Biochemist: How does a small protein grip a site that mixes aromatic rings, positively charged side chains and loop backbone available for hydrogen bonding? That is the problem posed by this DUF1801 domain-containing protein from Naasia.

The target sequence is: MSETSTDPVTEFVESVADERRRAEARELRDMLERSSGLPARLWNGGIVGVGDLHYRYASGREGDTFVVGFAPRAAAITLYGLFPSYRPEEEPLLEELGPHRLGKGCLYVTRLDRIDRGVLERLVAKAAKHAAESTPGSG

The starting 78-residue minibinder is: SEEEFEDEIADALEDFFDEVPEEERDLFYFHPHSRAAIEMFLGDLSAEAKEELRRLAQDPSAKDELIEFLKRHGFLAQ

Folding the sequences together gives this model.
């Protein structure tokens, strides 16, 4: 149920308690929107994502999700969707990024000021381009 | 903290799904952003449901009960 006229993504980003993490969330939202050309949306679980990805399993189970997203968690920033393949260890940009940790389908960075943001933006742009080339429009 | 508690559950679910044979993964779970899907699911659960999920996910003998829990709460298809 909608309570206000305020944009939910802006409300979420501005609700981040830590000033550094809040500034990082603003920067990441701008980066995702710039790199994808699409507006960011707030997803359940505190995830800000851009794009629309429809998936359908052989079982017939299907759904929709974002293409690239982030969550400004207290311990680390979690980035989702940067590796459309299952082989992130073969992504040469990771060697240029700076301190990070790989999870299952995600990337963790503790602070943006410890990494190369230009490299991160290239990762985001690469993932967004891959999704656009691999996913037919629903239109 | 709440994030640490949820991370514990999410890690356990990822370990559980890693044990599913590749040919059976469509029957259980596959999402392009598997970690995010789990986190979105946890965000909708009550505190009581999350505590039950933690117990099930950490009990190797409760696989069938875990699967039924995930179906009942909408994470897996019926």
């Amino acid at each position: 149920m909608s309570e206000t006229s305020t944009d939910p993504v802006t409300e979420f980003v501005e609700s981040v308690a830590d000033e550094r993490r809040r500034a990082e969330a603003r920067e990441l939202r701008d980066m995702l929107e710039r790199s994808s050309g699409l507006p960011a949306r707030l997803w359940n679980g505190g995830i800000v994502g851009v794009g629309d990805l429809h998936y359908r399993y052989a079982s017939g189970r299907e759904g929709d999700t974002f293409v690239v997203g982030f969550a400004p968690r207290a311990a680390a920033i979690t980035l989702y969707g940067l590796f459309p393949s299952y082989r992130p260890e073969e992504e040469p940009l990771l060697e240029e990024l700076g301190p990070h940790r790989l999870g299952k389908g995600c990337l963790y960075v503790t602070r943006l000021d410890r990494i190369d943001r230009g490299v991160l933006e290239r990762l985001v742009a690469k993932a967004a381009k891959h999704a656009a080339e691999s996913t037919p429009g629903s239109g | 903290s709440e994030e640490e508690f949820e991370d514990e559950i999410a890690d356990a679910l990822e370990d559980f799904f890693d044990e599913v044979p590749e040919e059976e993964r469509d029957l259980f779970y596959f999402h392009p952003h598997s970690r995010a899907a789990i986190e979105m699911f946890l965000g909708d659960l009550s505190a009581e449901a999350k505590e039950e999920l933690r117990r099930l996910a950490q009990d190797p003998s409760a696989k069938d009960e875990l699967i039924e829990f995930l179906k009942r709460h909408g994470f897996l298809a019926q």

Structural biologist: All the structures and binding outcomes we discuss are computed predictions, not measurements. Each mutant is compared with the parent, the best design up to that point.

Biochemist: What happens with D26→E, P32→G, A36→K and A77→H in the binder?

Structural biologist: Predicted affinity is far lower, and the mutant has no reliable placement on the target. In the parent, P32 rests against target L53, Y55 and T65, and A36 against target F66 and Y80. Glycine may loosen the loop, and lysine may fit poorly beside those rings, but neither change is tested alone.

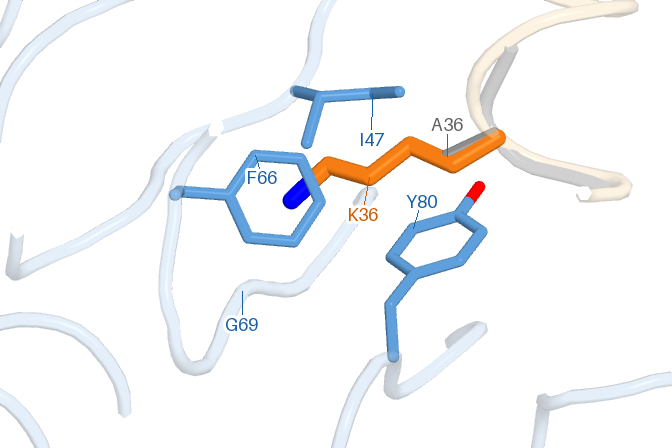
A36→K laid onto the parent's pose near target I47, F66 and Y80, with the old side chain gray, the new one orange and target residues blue. Only one of the repeated predictions is pictured each time, with dashes for its possible hydrogen bonds; the text follows the consensus of the predictions, so the two can differ.

Biochemist: And D26→P, in the second helix?

Structural biologist: Predicted affinity is about the same, so the parent stays. Proline gives up the aspartate's contact with target A58. Elsewhere, some loop packing disappears while binder R35 gains a backbone hydrogen bond with target K104, so the changes may offset each other.

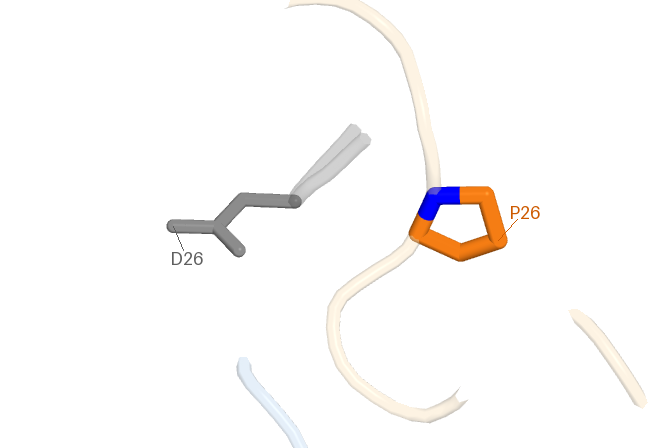
D26→P, with the old binder laid onto the new pose and no target residue near enough to draw.

Biochemist: What about E3→D, E14→K, H33→Q and A77→L?

Structural biologist: This is expected to be a far weaker binder, and its pose is too uncertain to read. The parent's H33 hydrogen-bonds to the backbone of target F66 and V67, while E3 and E14 lie against target R73 and K104, respectively. Placing lysine beside lysine could cause repulsion, though any of the mutations may contribute.

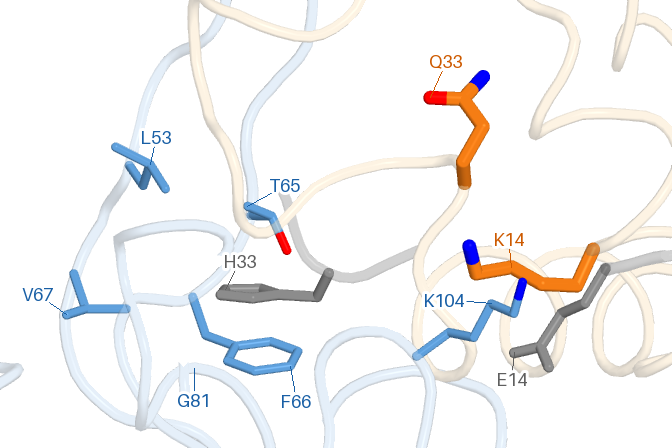
H33→Q and E14→K laid onto the parent's pose, with target T65, F66, V67 and K104.

Biochemist: What does S34→P do at the start of the third helix?

Structural biologist: It is predicted to boost binding greatly, and this mutant becomes the parent. Serine hydrogen-bonds to the backbone of target K104, whereas proline nestles against target S85, Y86, K104 and G105. The backbones of binder H31, P32 and R35 also gain hydrogen bonds to target Y86, S85 and K104, respectively. Proline often suits the first turn of a helix, and here it probably both fills space and holds its neighbors in position.

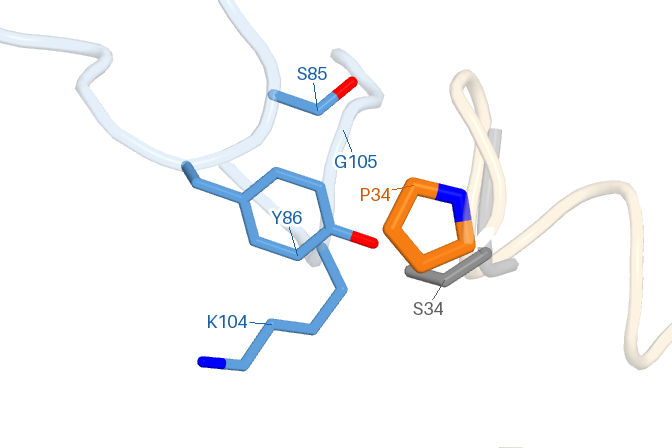
S34→P with target S85, Y86, K104 and G105.

Biochemist: How does that parent respond to E3→L, F30→Q, E39→A and M40→L?

Structural biologist: Its predicted affinity becomes much lower. Alanine removes E39's salt bridge with target R73 and hydrogen bond to target Y80. Leucine at 40 still touches target N44 but loses methionine's packing on W43 and F66. Hydrogen bonds to target A74, S85 and Y86 also vanish, so the cost cannot be assigned to one mutation.

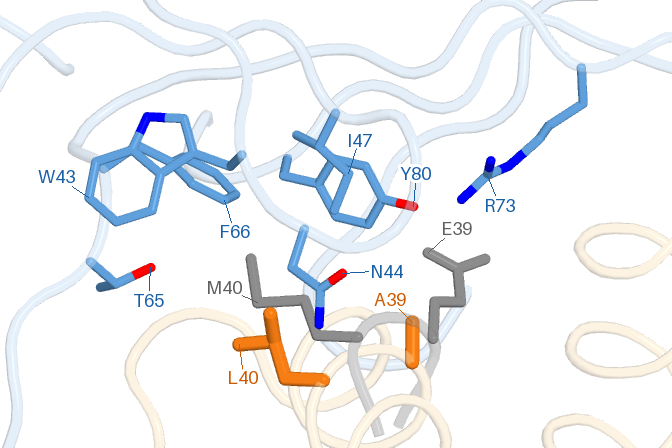
M40→L and E39→A with target W43, N44, F66, R73 and Y80.

Biochemist: What about H33→N alone?

Structural biologist: It is predicted to diminish binding. This loop histidine lies against target T65 and F66 and hydrogen-bonds to the F66 backbone. Asparagine instead engages target Y80 and the G81 backbone, while binder P32 and P34 lose hold of target S85. The small amide seems a poor replacement for the ring.

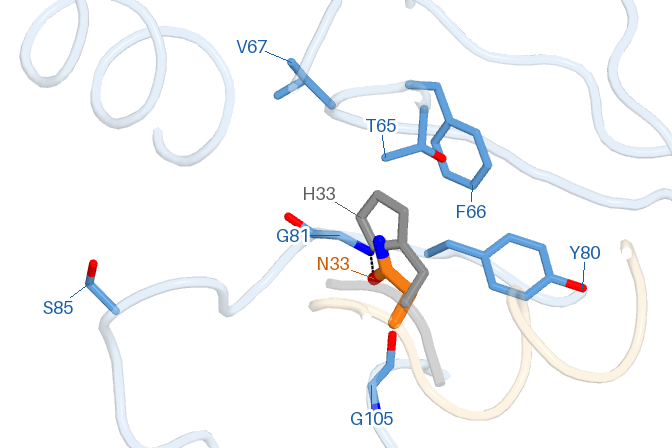
H33→N with target T65, F66, Y80, G81 and S85.

Biochemist: And F30→Q, D44→E, G74→E and F75→T together?

Structural biologist: Predicted affinity is lower. Glutamine keeps contact with target Y57 and adds a hydrogen bond to the A58 backbone, but binder positions 44 and 75 lose their bonds to target N44 and R61. The bonds to target S85 and Y86 go too, as in the earlier mutant containing F30→Q, hinting that phenylalanine helps position the binder's loop.

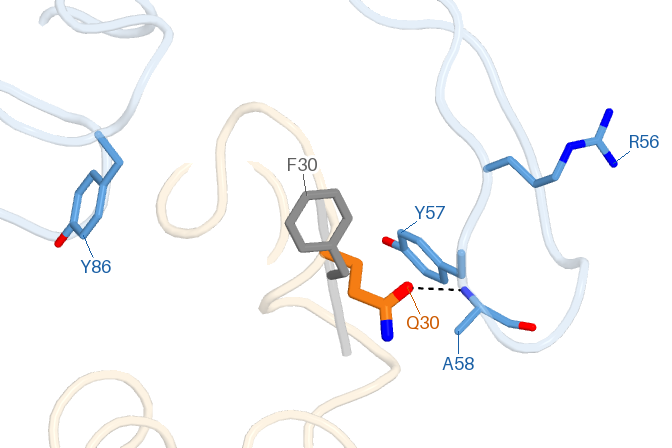
F30→Q with target R56, Y57, A58 and Y86.

Biochemist: How does A37→I fare in the third helix?

Structural biologist: The mutant is expected to be a weaker binder. Alanine has no persistent target contact, and isoleucine reaches target Y55. That added packing does not explain the result, and it shows that a new contact need not help.

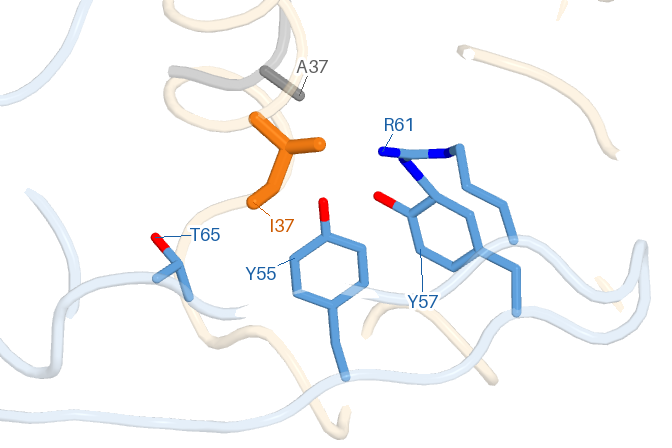
A37→I with target Y55, Y57, R61 and T65.

Biochemist: And R35→M, in the same helix?

Structural biologist: That is predicted to diminish binding sharply. Arginine lies along target Y80 and C106, its backbone bonded to that of target K104. Methionine touches K104 and C106 but loses that bond and the Y80 contact, and the neighboring prolines let go of target S85. Arginine's reach or its charged tip may help seat this whole segment.

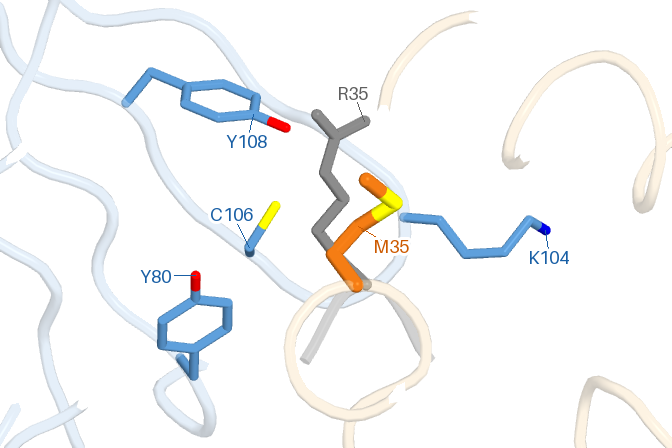
R35→M with target Y80, K104, C106 and Y108.

Biochemist: What comes of E14→D, Y29→F, G43→A and H73→Y?

Structural biologist: Predicted affinity is higher, and all four pass into the new parent. Aspartate keeps the contact with target K104, F29 now grazes target Y57, and A43 brushes target G45 as well as N44. Binder position 73 has no lasting target contact either way. These small shifts explain little. Alanine might stabilize the third helix better than glycine, but its effect is not isolated.

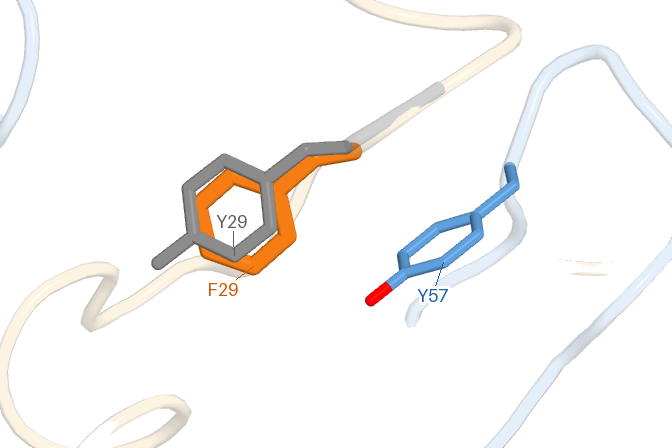
Y29→F with target Y57.

Biochemist: What about D18→E, A36→L, A43→H and G74→S?

Structural biologist: Together they are expected to make a much weaker binder. Glutamate loses D18's salt bridge with target K104, and serine loses G74's backbone bond to target R61. Leucine adds target I47 to alanine's contacts with F66 and Y80, yet binder F30 and H31 lose their contacts with target Y86. Bulk at 36 may shift the binder, although the other mutations could be responsible.

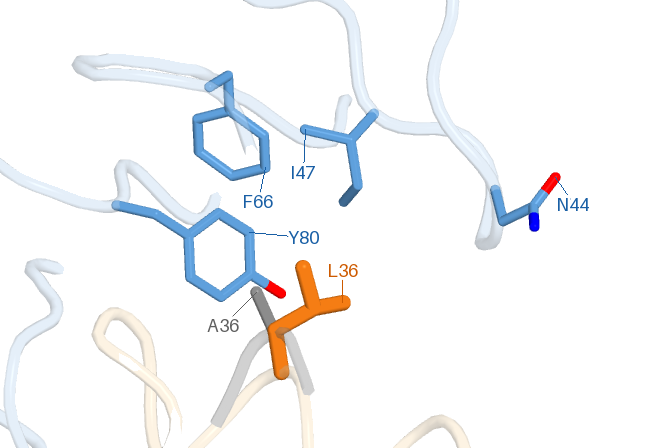
A36→L with target N44, I47, F66 and Y80.

Biochemist: How does H33→N behave in the current parent?

Structural biologist: Again, predicted affinity is lower. Asparagine keeps contact with target F66, but loses T65 and Y80 and moves its hydrogen bond from the F66 backbone to that of G81. Binder P34 also loses target G105. The same outcome in two backgrounds strengthens the case for histidine.

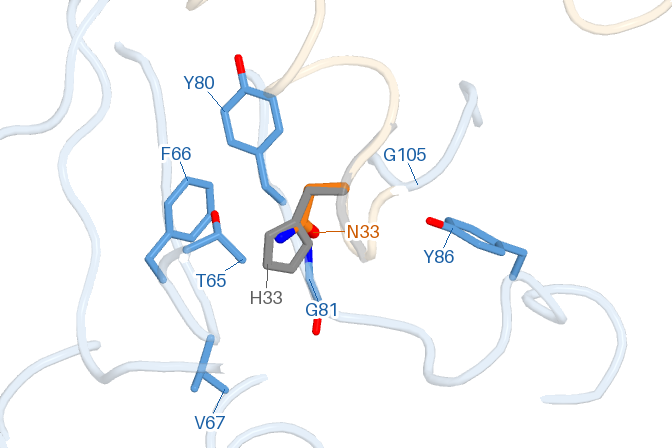
H33→N with target T65, F66, Y80, G81 and G105.

Biochemist: And the loop's other histidine, with H31→Q?

Structural biologist: This mutation is predicted to diminish binding. Glutamine retains target Y55 but loses T65, and its backbone hydrogen bond switches from target Y86 to Y57. Binder F30 also loses Y86, and both prolines lose target S85. The histidine ring may help align the loop between these parts of the site.

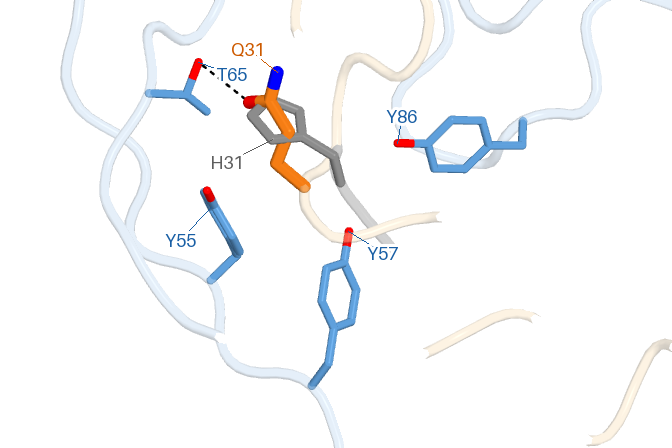
H31→Q with target Y55, Y57, T65 and Y86.

Biochemist: What happens with D18→W, P34→R, M40→W and G74→W?

Structural biologist: Predicted affinity is far lower. Tryptophan at 18 reaches target Y86 but cannot form the salt bridge with K104, and at 40 it trades target W43 for I47 and F66. At 74 the bond to target R61 is lost. Of proline's target partners, arginine keeps only Y86. Losing P34 plausibly matters, given its earlier effect, but this mutant cannot separate the causes.

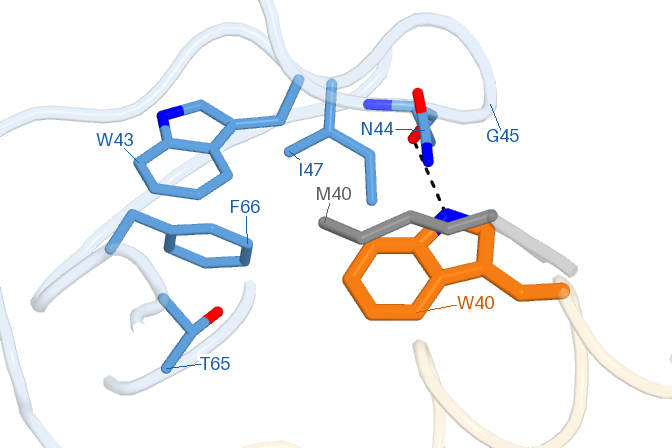
M40→W with target W43, N44, I47 and F66.

Biochemist: What about D44→E by itself?

Structural biologist: Predicted affinity is essentially unchanged, and the parent is kept. Either acid hydrogen-bonds from the third helix to target N44, so the extra methylene appears tolerable here. The earlier combination containing it may therefore have suffered from its other mutations, though its parent differs.

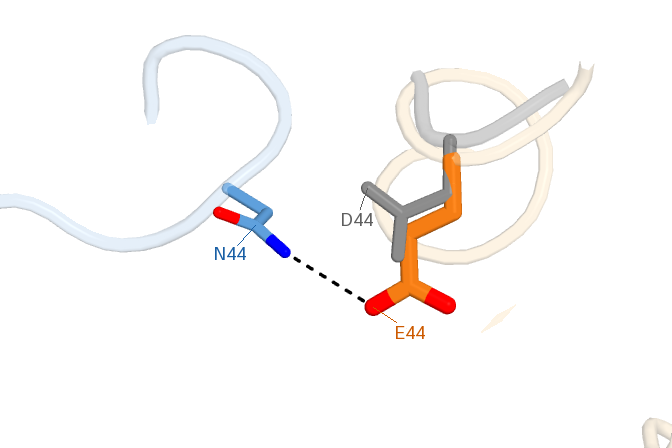
D44→E with target N44.

Biochemist: And L27→E, F30→K, H31→Q and H33→N?

Structural biologist: That mutant is expected to be a weaker binder. E27, Q31 and N33 all form hydrogen bonds, with target partners including A58, Y57 and T65, respectively. However, lysine loses F30's contacts with target Y57 and Y86, binder P32 loses target Y55, and both prolines lose target S85. The new polar contacts apparently do not make up for the lost ring packing.

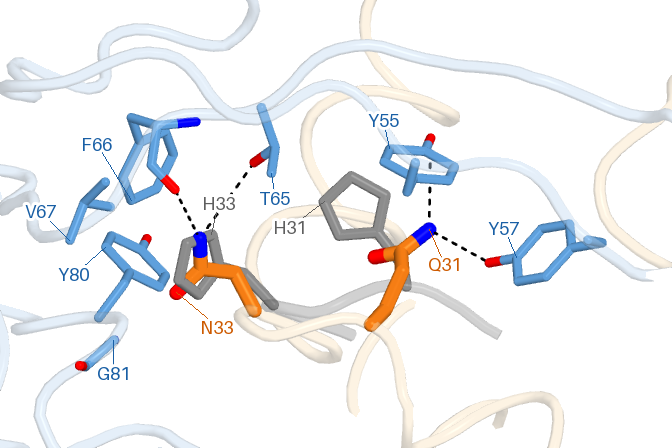
H33→N and H31→Q with target Y55, Y57, T65, F66 and G81.

Biochemist: Which design is best overall?

Structural biologist: The one carrying S34→P together with E14→D, Y29→F, G43→A and H73→Y. Its predicted affinity is far higher than the starting design's, and its interface is modelled with confidence.

Its sequence is: SEEEFEDEIADALDDFFDEVPEEERDLFFFHPHPRAAIEMFLADLSAEAKEELRRLAQDPSAKDELIEFLKRYGFLAQ

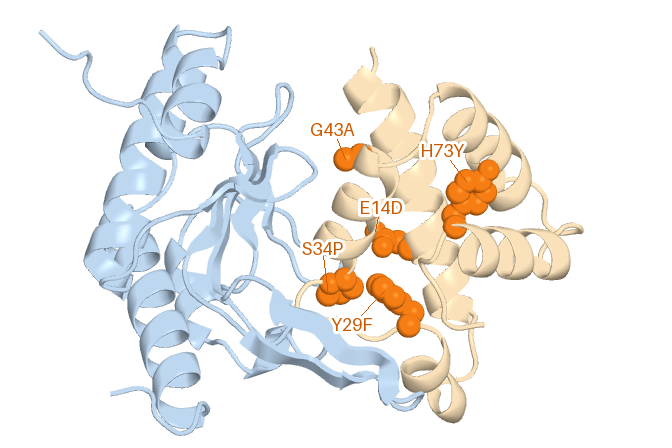
The final complex, with the target pale blue, the binder pale orange and side chains that differ from the start as orange spheres.

Biochemist: So what does this target want from a binder?

Structural biologist: The predictions favor a ring-rich loop leading into a helix that starts with proline. Single mutations give the clearest support: P34 against target S85, Y86, K104 and G105; H31 on target Y55 and T65; H33 on target T65, F66 and Y80; and R35 beside target K104 and C106. Alanine is also preferred to isoleucine at binder position 37.

Combined mutations suggest, less firmly, keeping aromatic F30 by target Y57 and Y86, P32 on target L53 and Y55, a small residue at 36, and methionine at 40 against target W43. Around that core, they favor acids, with D18 pairing with target K104 and E39 with target R73.

The changes to avoid, by these predictions, are swapping the loop's rings for flexible polar side chains, adding bulk at 36 or 37, and disturbing the contacts with target S85 and Y86, whose loss repeatedly accompanies lower predicted affinity.